# Engineering a minibinder against CutA

The target was the divalent-cation tolerance protein CutA from Thermus thermophilus.

Target sequence: MEEVVLITVPSEEVARTIAKALVEERLAACVNIVPGLTSIYRWQGEVVEDQELLLLVKTTTHAFPKLKERVKALHPYTVPEIVALPIAEGNREYLDWLRENTG

Starting binder sequence: GREERLLREQIAGLTERLKALPPDDPAREPVISEIRQLLRALGGVPAENAEEKQERRALYARVVRAFAQ

The two are predicted to dock like this:
């Protein structure tokens, strides 16, 4: 099953390093790097605000366990945001390409 | 502050040691583990101003590059 994985990263340099590793190692077919993310969250009893980037990672359920471990190994955060959403429907030819380039 | 800066300096030093090791050297793992412990500690110390936030971003980039080696 195809998935989009959402990963939040602190900077473009971190985003590019992680994205390249995932694609090169075939853990993702494609990663979009979306700048301009404002993250507002509670941390240690305080509401904090950070500027970050969002990775939209195109992958499969089969690749996800290794993808998650690889991201955890690279990511500078202790508890990185890594959330997978199933792709319910899509352009069949695009989804075929996604599967062919993952794994 | 002082605690935040000292943690960043420790991480930076270990990151240079990691970069000096060959990519497949088993000595990388204990260095990586120590860096991760210090990153956890750093995450518990708030950045007090824009300069500290920028210094952290620069440090994270160097660390992640070394991890990906």

Every structure and binding outcome described here came from a computed prediction, and none was measured.

## Variant 1: V64→T

The replacement V64→T slightly improved predicted target engagement. In the binder's third helix, valine had rested against target V14, T17, L74 and P76. Threonine kept the first three contacts and added a hydrogen bond to the L74 backbone. It resembles valine with a hydroxyl in place of one methyl, which probably suited a largely nonpolar patch with an accessible backbone group. This variant became the parent sequence.

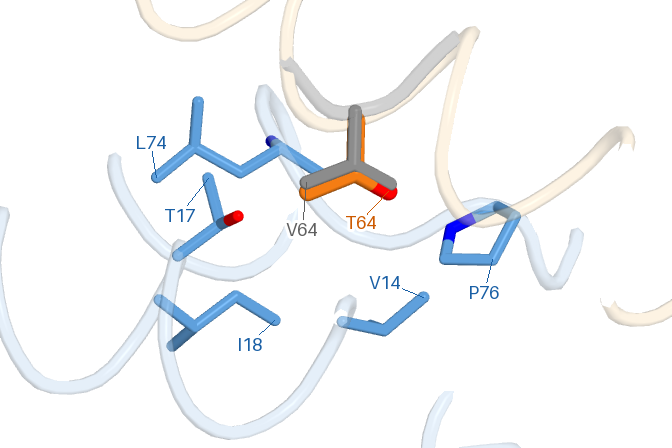
V64→T beside target V14, T17, L74 and P76, with the old side chain gray, the new one orange and target residues blue. Each close-up shows one of several predicted models, with close polar atoms joined by dashes; the discussion ignores those that don't recur across predictions.

## Variant 2: G43→Q

With G43→Q, the binder was predicted to bind more tightly than the parent sequence. The glycine, in helix 2, had made a backbone hydrogen bond to target W43. Glutamine instead bonded to the backbone of target P76 and T78 and to the T78 side chain. Its amide can both donate and accept hydrogen bonds, a plausible match for this loop. The replacement was carried forward.

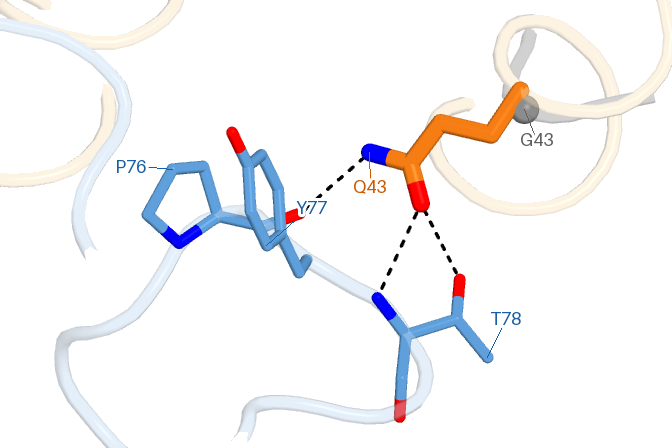
G43→Q beside target P76, Y77 and T78.

## Variant 3: T64→V

The reversal T64→V was expected to weaken binding. Valine regained target P76 but lost both the packing and the hydrogen bond at L74. Binder R36 also exchanged its bonds to target K72 and A73 for one to Y77, and binder R57 left target S11. The result supported a role for the hydroxyl, and T64 stayed.

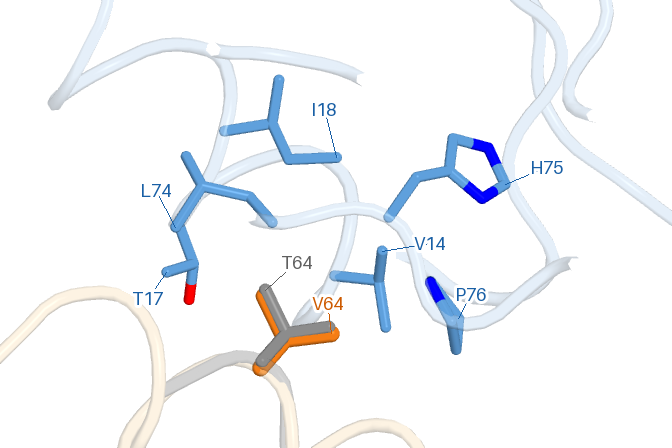
T64→V among target V14, T17, L74 and P76.

## Variant 4: R36→H

The computed effect of R36→H on binding was strongly unfavorable. From helix 2, arginine had hydrogen-bonded to the backbone of target K72, A73 and H75, where a helix gives way to a loop. Histidine only grazed these residues and T78, and binder Q43 lost its two bonds to the target backbone. Helix ends expose carbonyl oxygens that suit arginine's long, positive side chain, and histidine probably lacked the reach and the donors to substitute. R36 was retained.

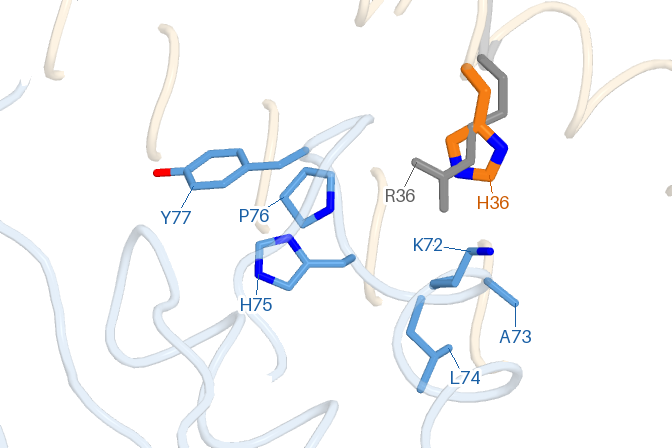
R36→H beside target residues K72 through Y77.

## Variant 5: F67→L

In the model, F67→L weakened the interface. Both side chains lay against target L74 from helix 3, while binder R36 again traded target K72 and A73 for Y77. The broader aromatic ring may have covered L74 better, although the contacts did not establish a cause. The parent sequence kept F67.

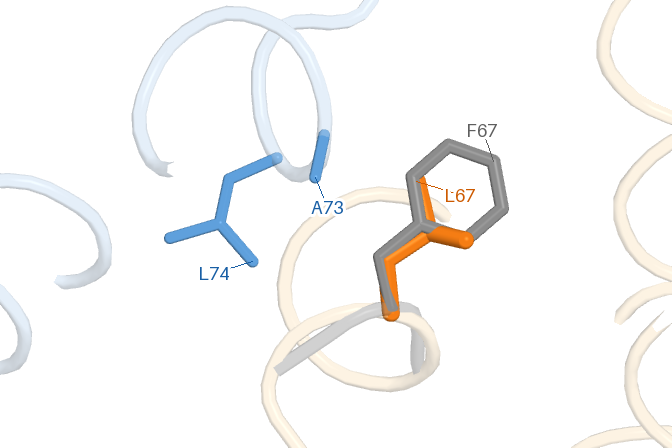
F67→L beside target A73 and L74.

## Variant 6: P46→R and A61→G

Together, P46→R and A61→G greatly reduced predicted target engagement. Binder P46, in a loop, had made no consistent target contact, while A61 in helix 3 had touched target E13. The variant could not be placed reliably on the target, so its contacts offered no explanation, and this pair alone could not show which replacement was responsible. Neither was kept.

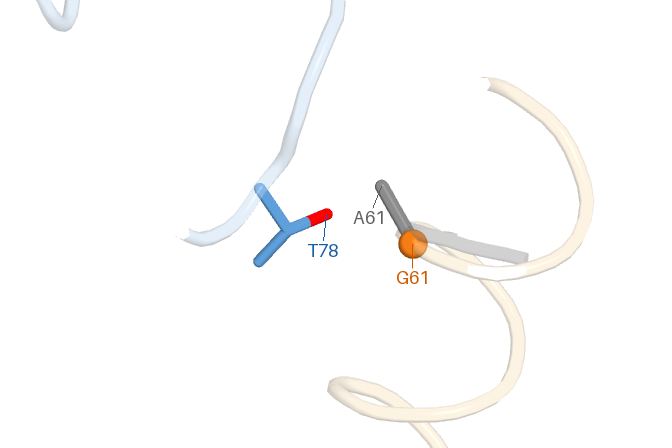
A61→G with target T78, the old binder superimposed on the new pose.

## Variant 7: A61→W

With A61→W, the binder was predicted to bind far more loosely. Alanine's methyl group had fitted against target E13, whereas the tryptophan variant had no dependable binding arrangement. A bulky indole ring may have been too large for a position so close to the target helix. The parent sequence was unchanged.

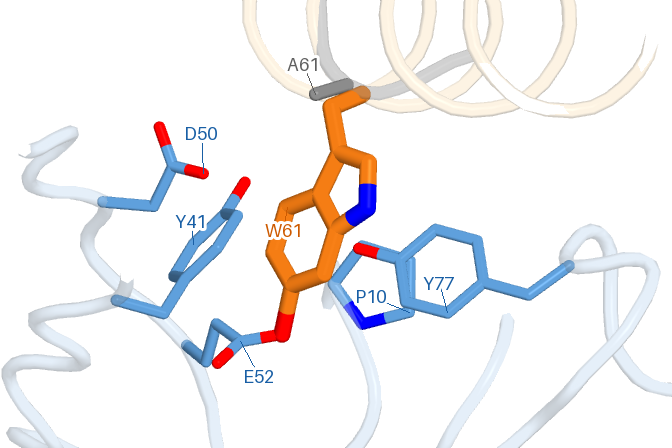
A61→W with target P10, Y41, D50, E52 and Y77, the old binder superimposed on the new pose.

## Variant 8: A68→R

A68→R was expected to weaken binding severely. This helix 3 alanine had only brushed target T17, R70 and L74, and with arginine the binder's placement became uncertain. Crowding or charge repulsion from target R70 could have been responsible, since a position with little contact need not have room to spare. A68 stayed.

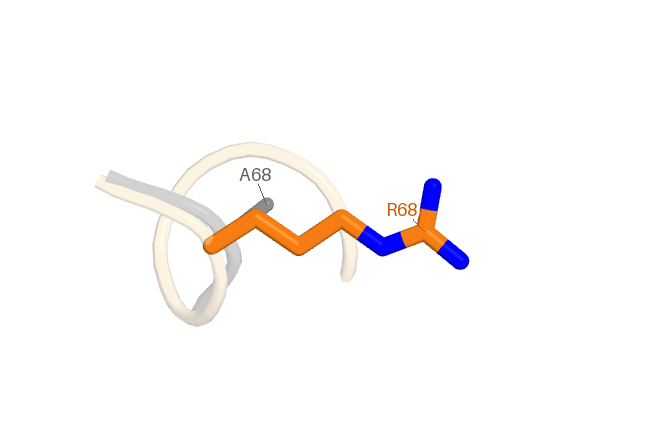
A68→R, with the old binder overlaid on the new pose and no target residue near enough to draw.

## Variant 9: R57→K and A61→G

The combination of R57→K and A61→G had a favorable computed effect on binding. In helix 3, arginine had leaned on target S11. Lysine instead formed a salt bridge with target D50 and a hydrogen bond to the backbone of Q51, both in a strand. Glycine only skimmed target E13 and V14, while binder R65 gained packing against E13.

The new charge pair was a plausible source of the gain, but this variant did not separate the two replacements. Both entered the parent sequence. Glycine's acceptance here also pointed to P46→R as the likelier problem in variant 6.

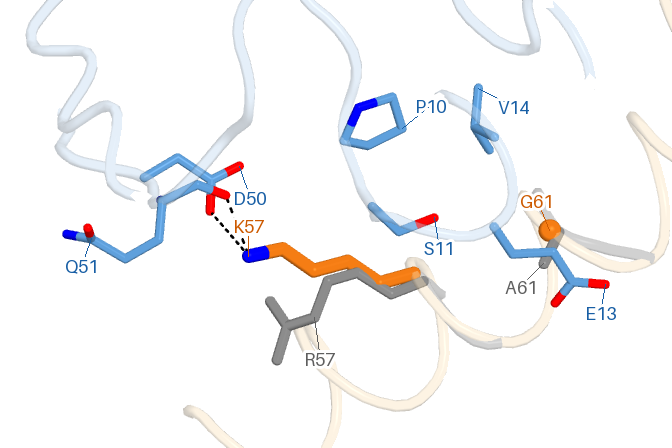
R57→K and A61→G with target S11, E13, V14, D50 and Q51.

## Variant 10: G61→A

In the model, G61→A left the interface about as strong as before. Alanine recovered its packing against target E13 as binder R65 lost its own, and the salt bridge to target D50 passed from binder K57 to K53. Either small residue thus appeared acceptable at position 61, suggesting that R57→K had supplied most of the preceding gain. The parent sequence kept G61.

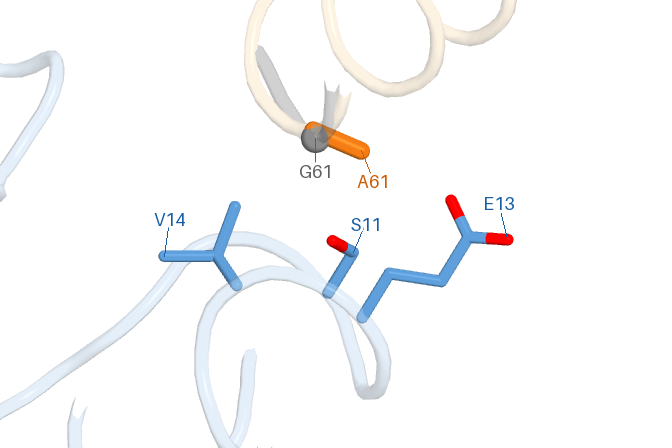
G61→A beside target S11, E13 and V14.

## Variant 11: S33→A and R40→A

The helix 2 replacements S33→A and R40→A sharply reduced predicted target engagement. Binder S33 had lacked a regular partner, whereas R40 had lain against target T78. No trustworthy arrangement emerged for the variant. Losing the long arginine side chain was a reasonable explanation, but neither replacement was tested alone, and both were discarded.

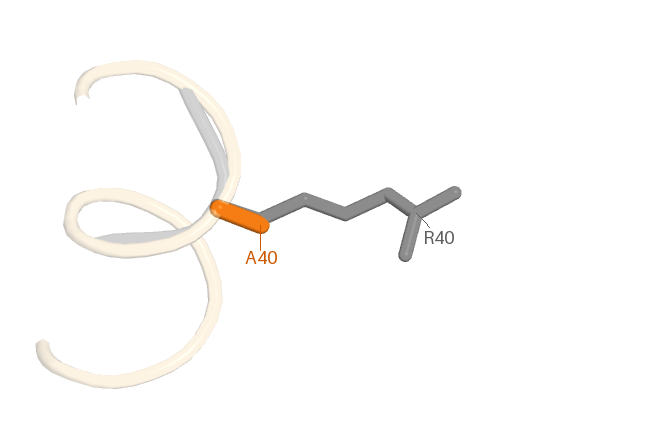
R40→A, with the old binder overlaid on the new pose and no target residue within drawing range.

## Variant 12: R65→Q and A68→R

With R65→Q and A68→R, the binder was predicted to bind much more loosely. R65 in helix 3 had provided packing and a salt bridge to target E13, and neutral glutamine cannot form that charge pair. However, the new complex was too uncertain to interpret, and A68→R had already been very damaging alone. The cost of R65→Q therefore remained unknown, and neither replacement was kept.

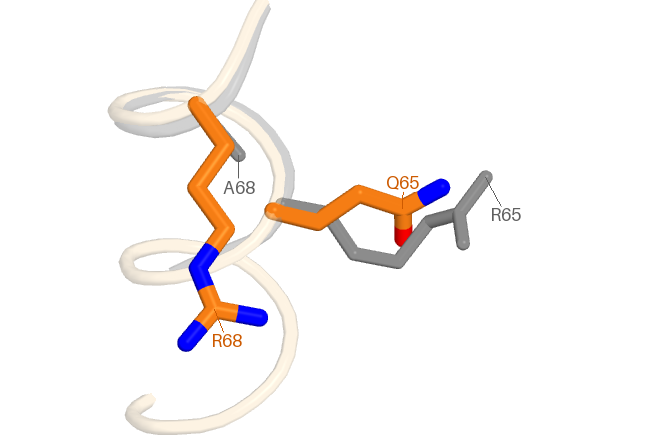
R65→Q and A68→R, with the old binder overlaid on the new pose and no target residue close enough to show.

## Variant 13: Q43→G

The reversal Q43→G was expected to leave binding roughly unchanged. Glutamine's hydrogen bonds to target P76 and T78 gave way to a glancing contact with target W43, and binder R36 shifted from target K72 and A73 to Y77. The contacts did not explain why glutamine mattered less than in variant 2, though its value may have depended on the surrounding sequence. Q43 remained in the parent sequence.

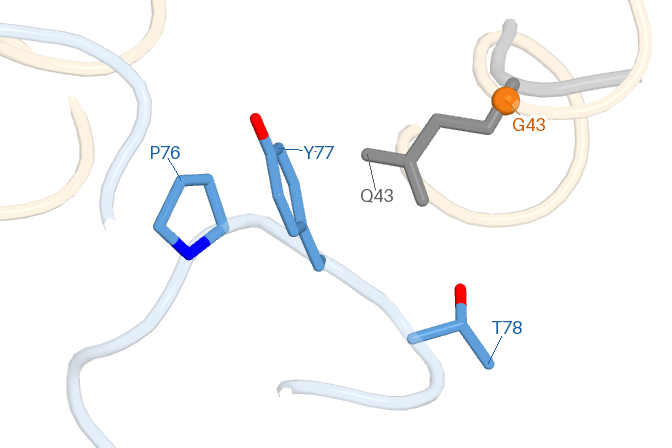
Q43→G beside target P76, Y77 and T78.

## Variant 14: T64→V

Repeated on the newer parent sequence, T64→V was again computed to be unfavorable for binding. Valine touched target V14, T17, L74 and P76 but lacked the hydrogen bond to L74, and binder Q43 lost its bond to P76. Binder R36 also shifted, but the same shift had carried no evident cost in variant 13. The hydroxyl was thus the most consistent explanation for threonine's advantage, and T64 stayed.

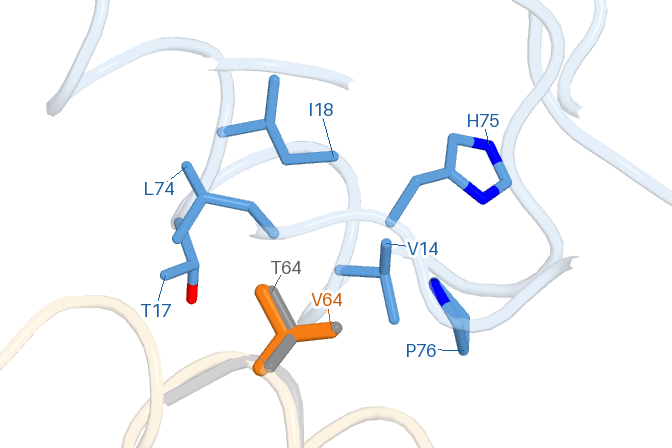
T64→V among target V14, T17, L74 and P76.

## Variant 15: P46→M

In the model, P46→M greatly weakened the interface. The loop proline had made only marginal contact with target Q44, yet the methionine variant could not be positioned with confidence. Direct contacts did not account for so large a loss. Proline restricts the backbone and may have held the loop between helices 2 and 3 in a useful shape, which would also fit variant 6. P46 was retained.

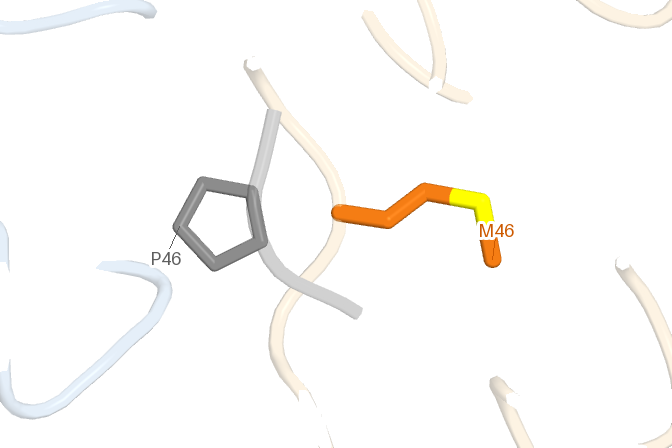
P46→M, with the old binder overlaid on the new pose and no target residue near enough to draw.

## The final design and what CutA favored

The best design was variant 9, carrying G43→Q, R57→K, A61→G and V64→T. Its predicted binding was far better than that of the starting sequence, and its interface was modelled with confidence.

Final binder sequence: GREERLLREQIAGLTERLKALPPDDPAREPVISEIRQLLRALQGVPAENAEEKQERKALYGRVTRAFAQ

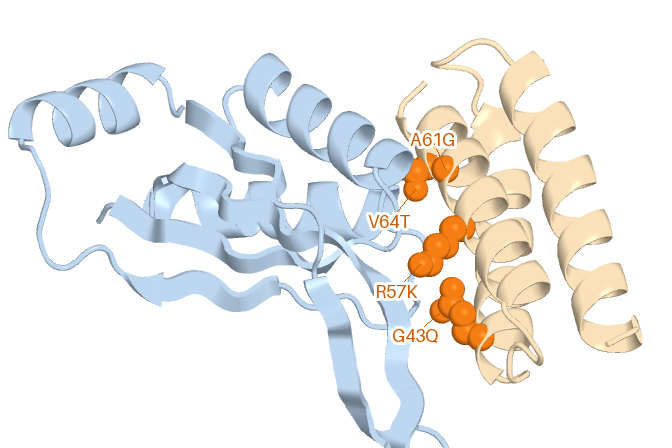
The whole final complex, with the target pale blue, the binder pale orange and side chains that differ from the start as orange spheres.

The predictions favored a binder that engaged target K72 through T78 with two helices. On helix 2, they favored arginine at position 36 to hydrogen-bond to the target backbone, accompanied by L39 against target P76 and R40 against T78. Glutamine at binder position 43 added hydrogen bonds, although glycine did about as well in the final sequence.

On helix 3, the predictions preferred threonine to valine at position 64 and phenylalanine to leucine at 67, both contacting target L74. They also favored lysine at 57 near target D50, and glycine or alanine at 61. Binder Y60 covered target P10, P76 and Y77, binder R65 paired with target E13, and binder G44 and K53 bonded to target Q44 and E49 respectively, but none of these four was varied alone.

The predictions disfavored histidine at binder position 36, tryptophan at 61, arginine at 68, the paired alanines at 33 and 40, and loss of proline at 46. Binder P46 and A68 appeared worth preserving even though they made little contact with the target.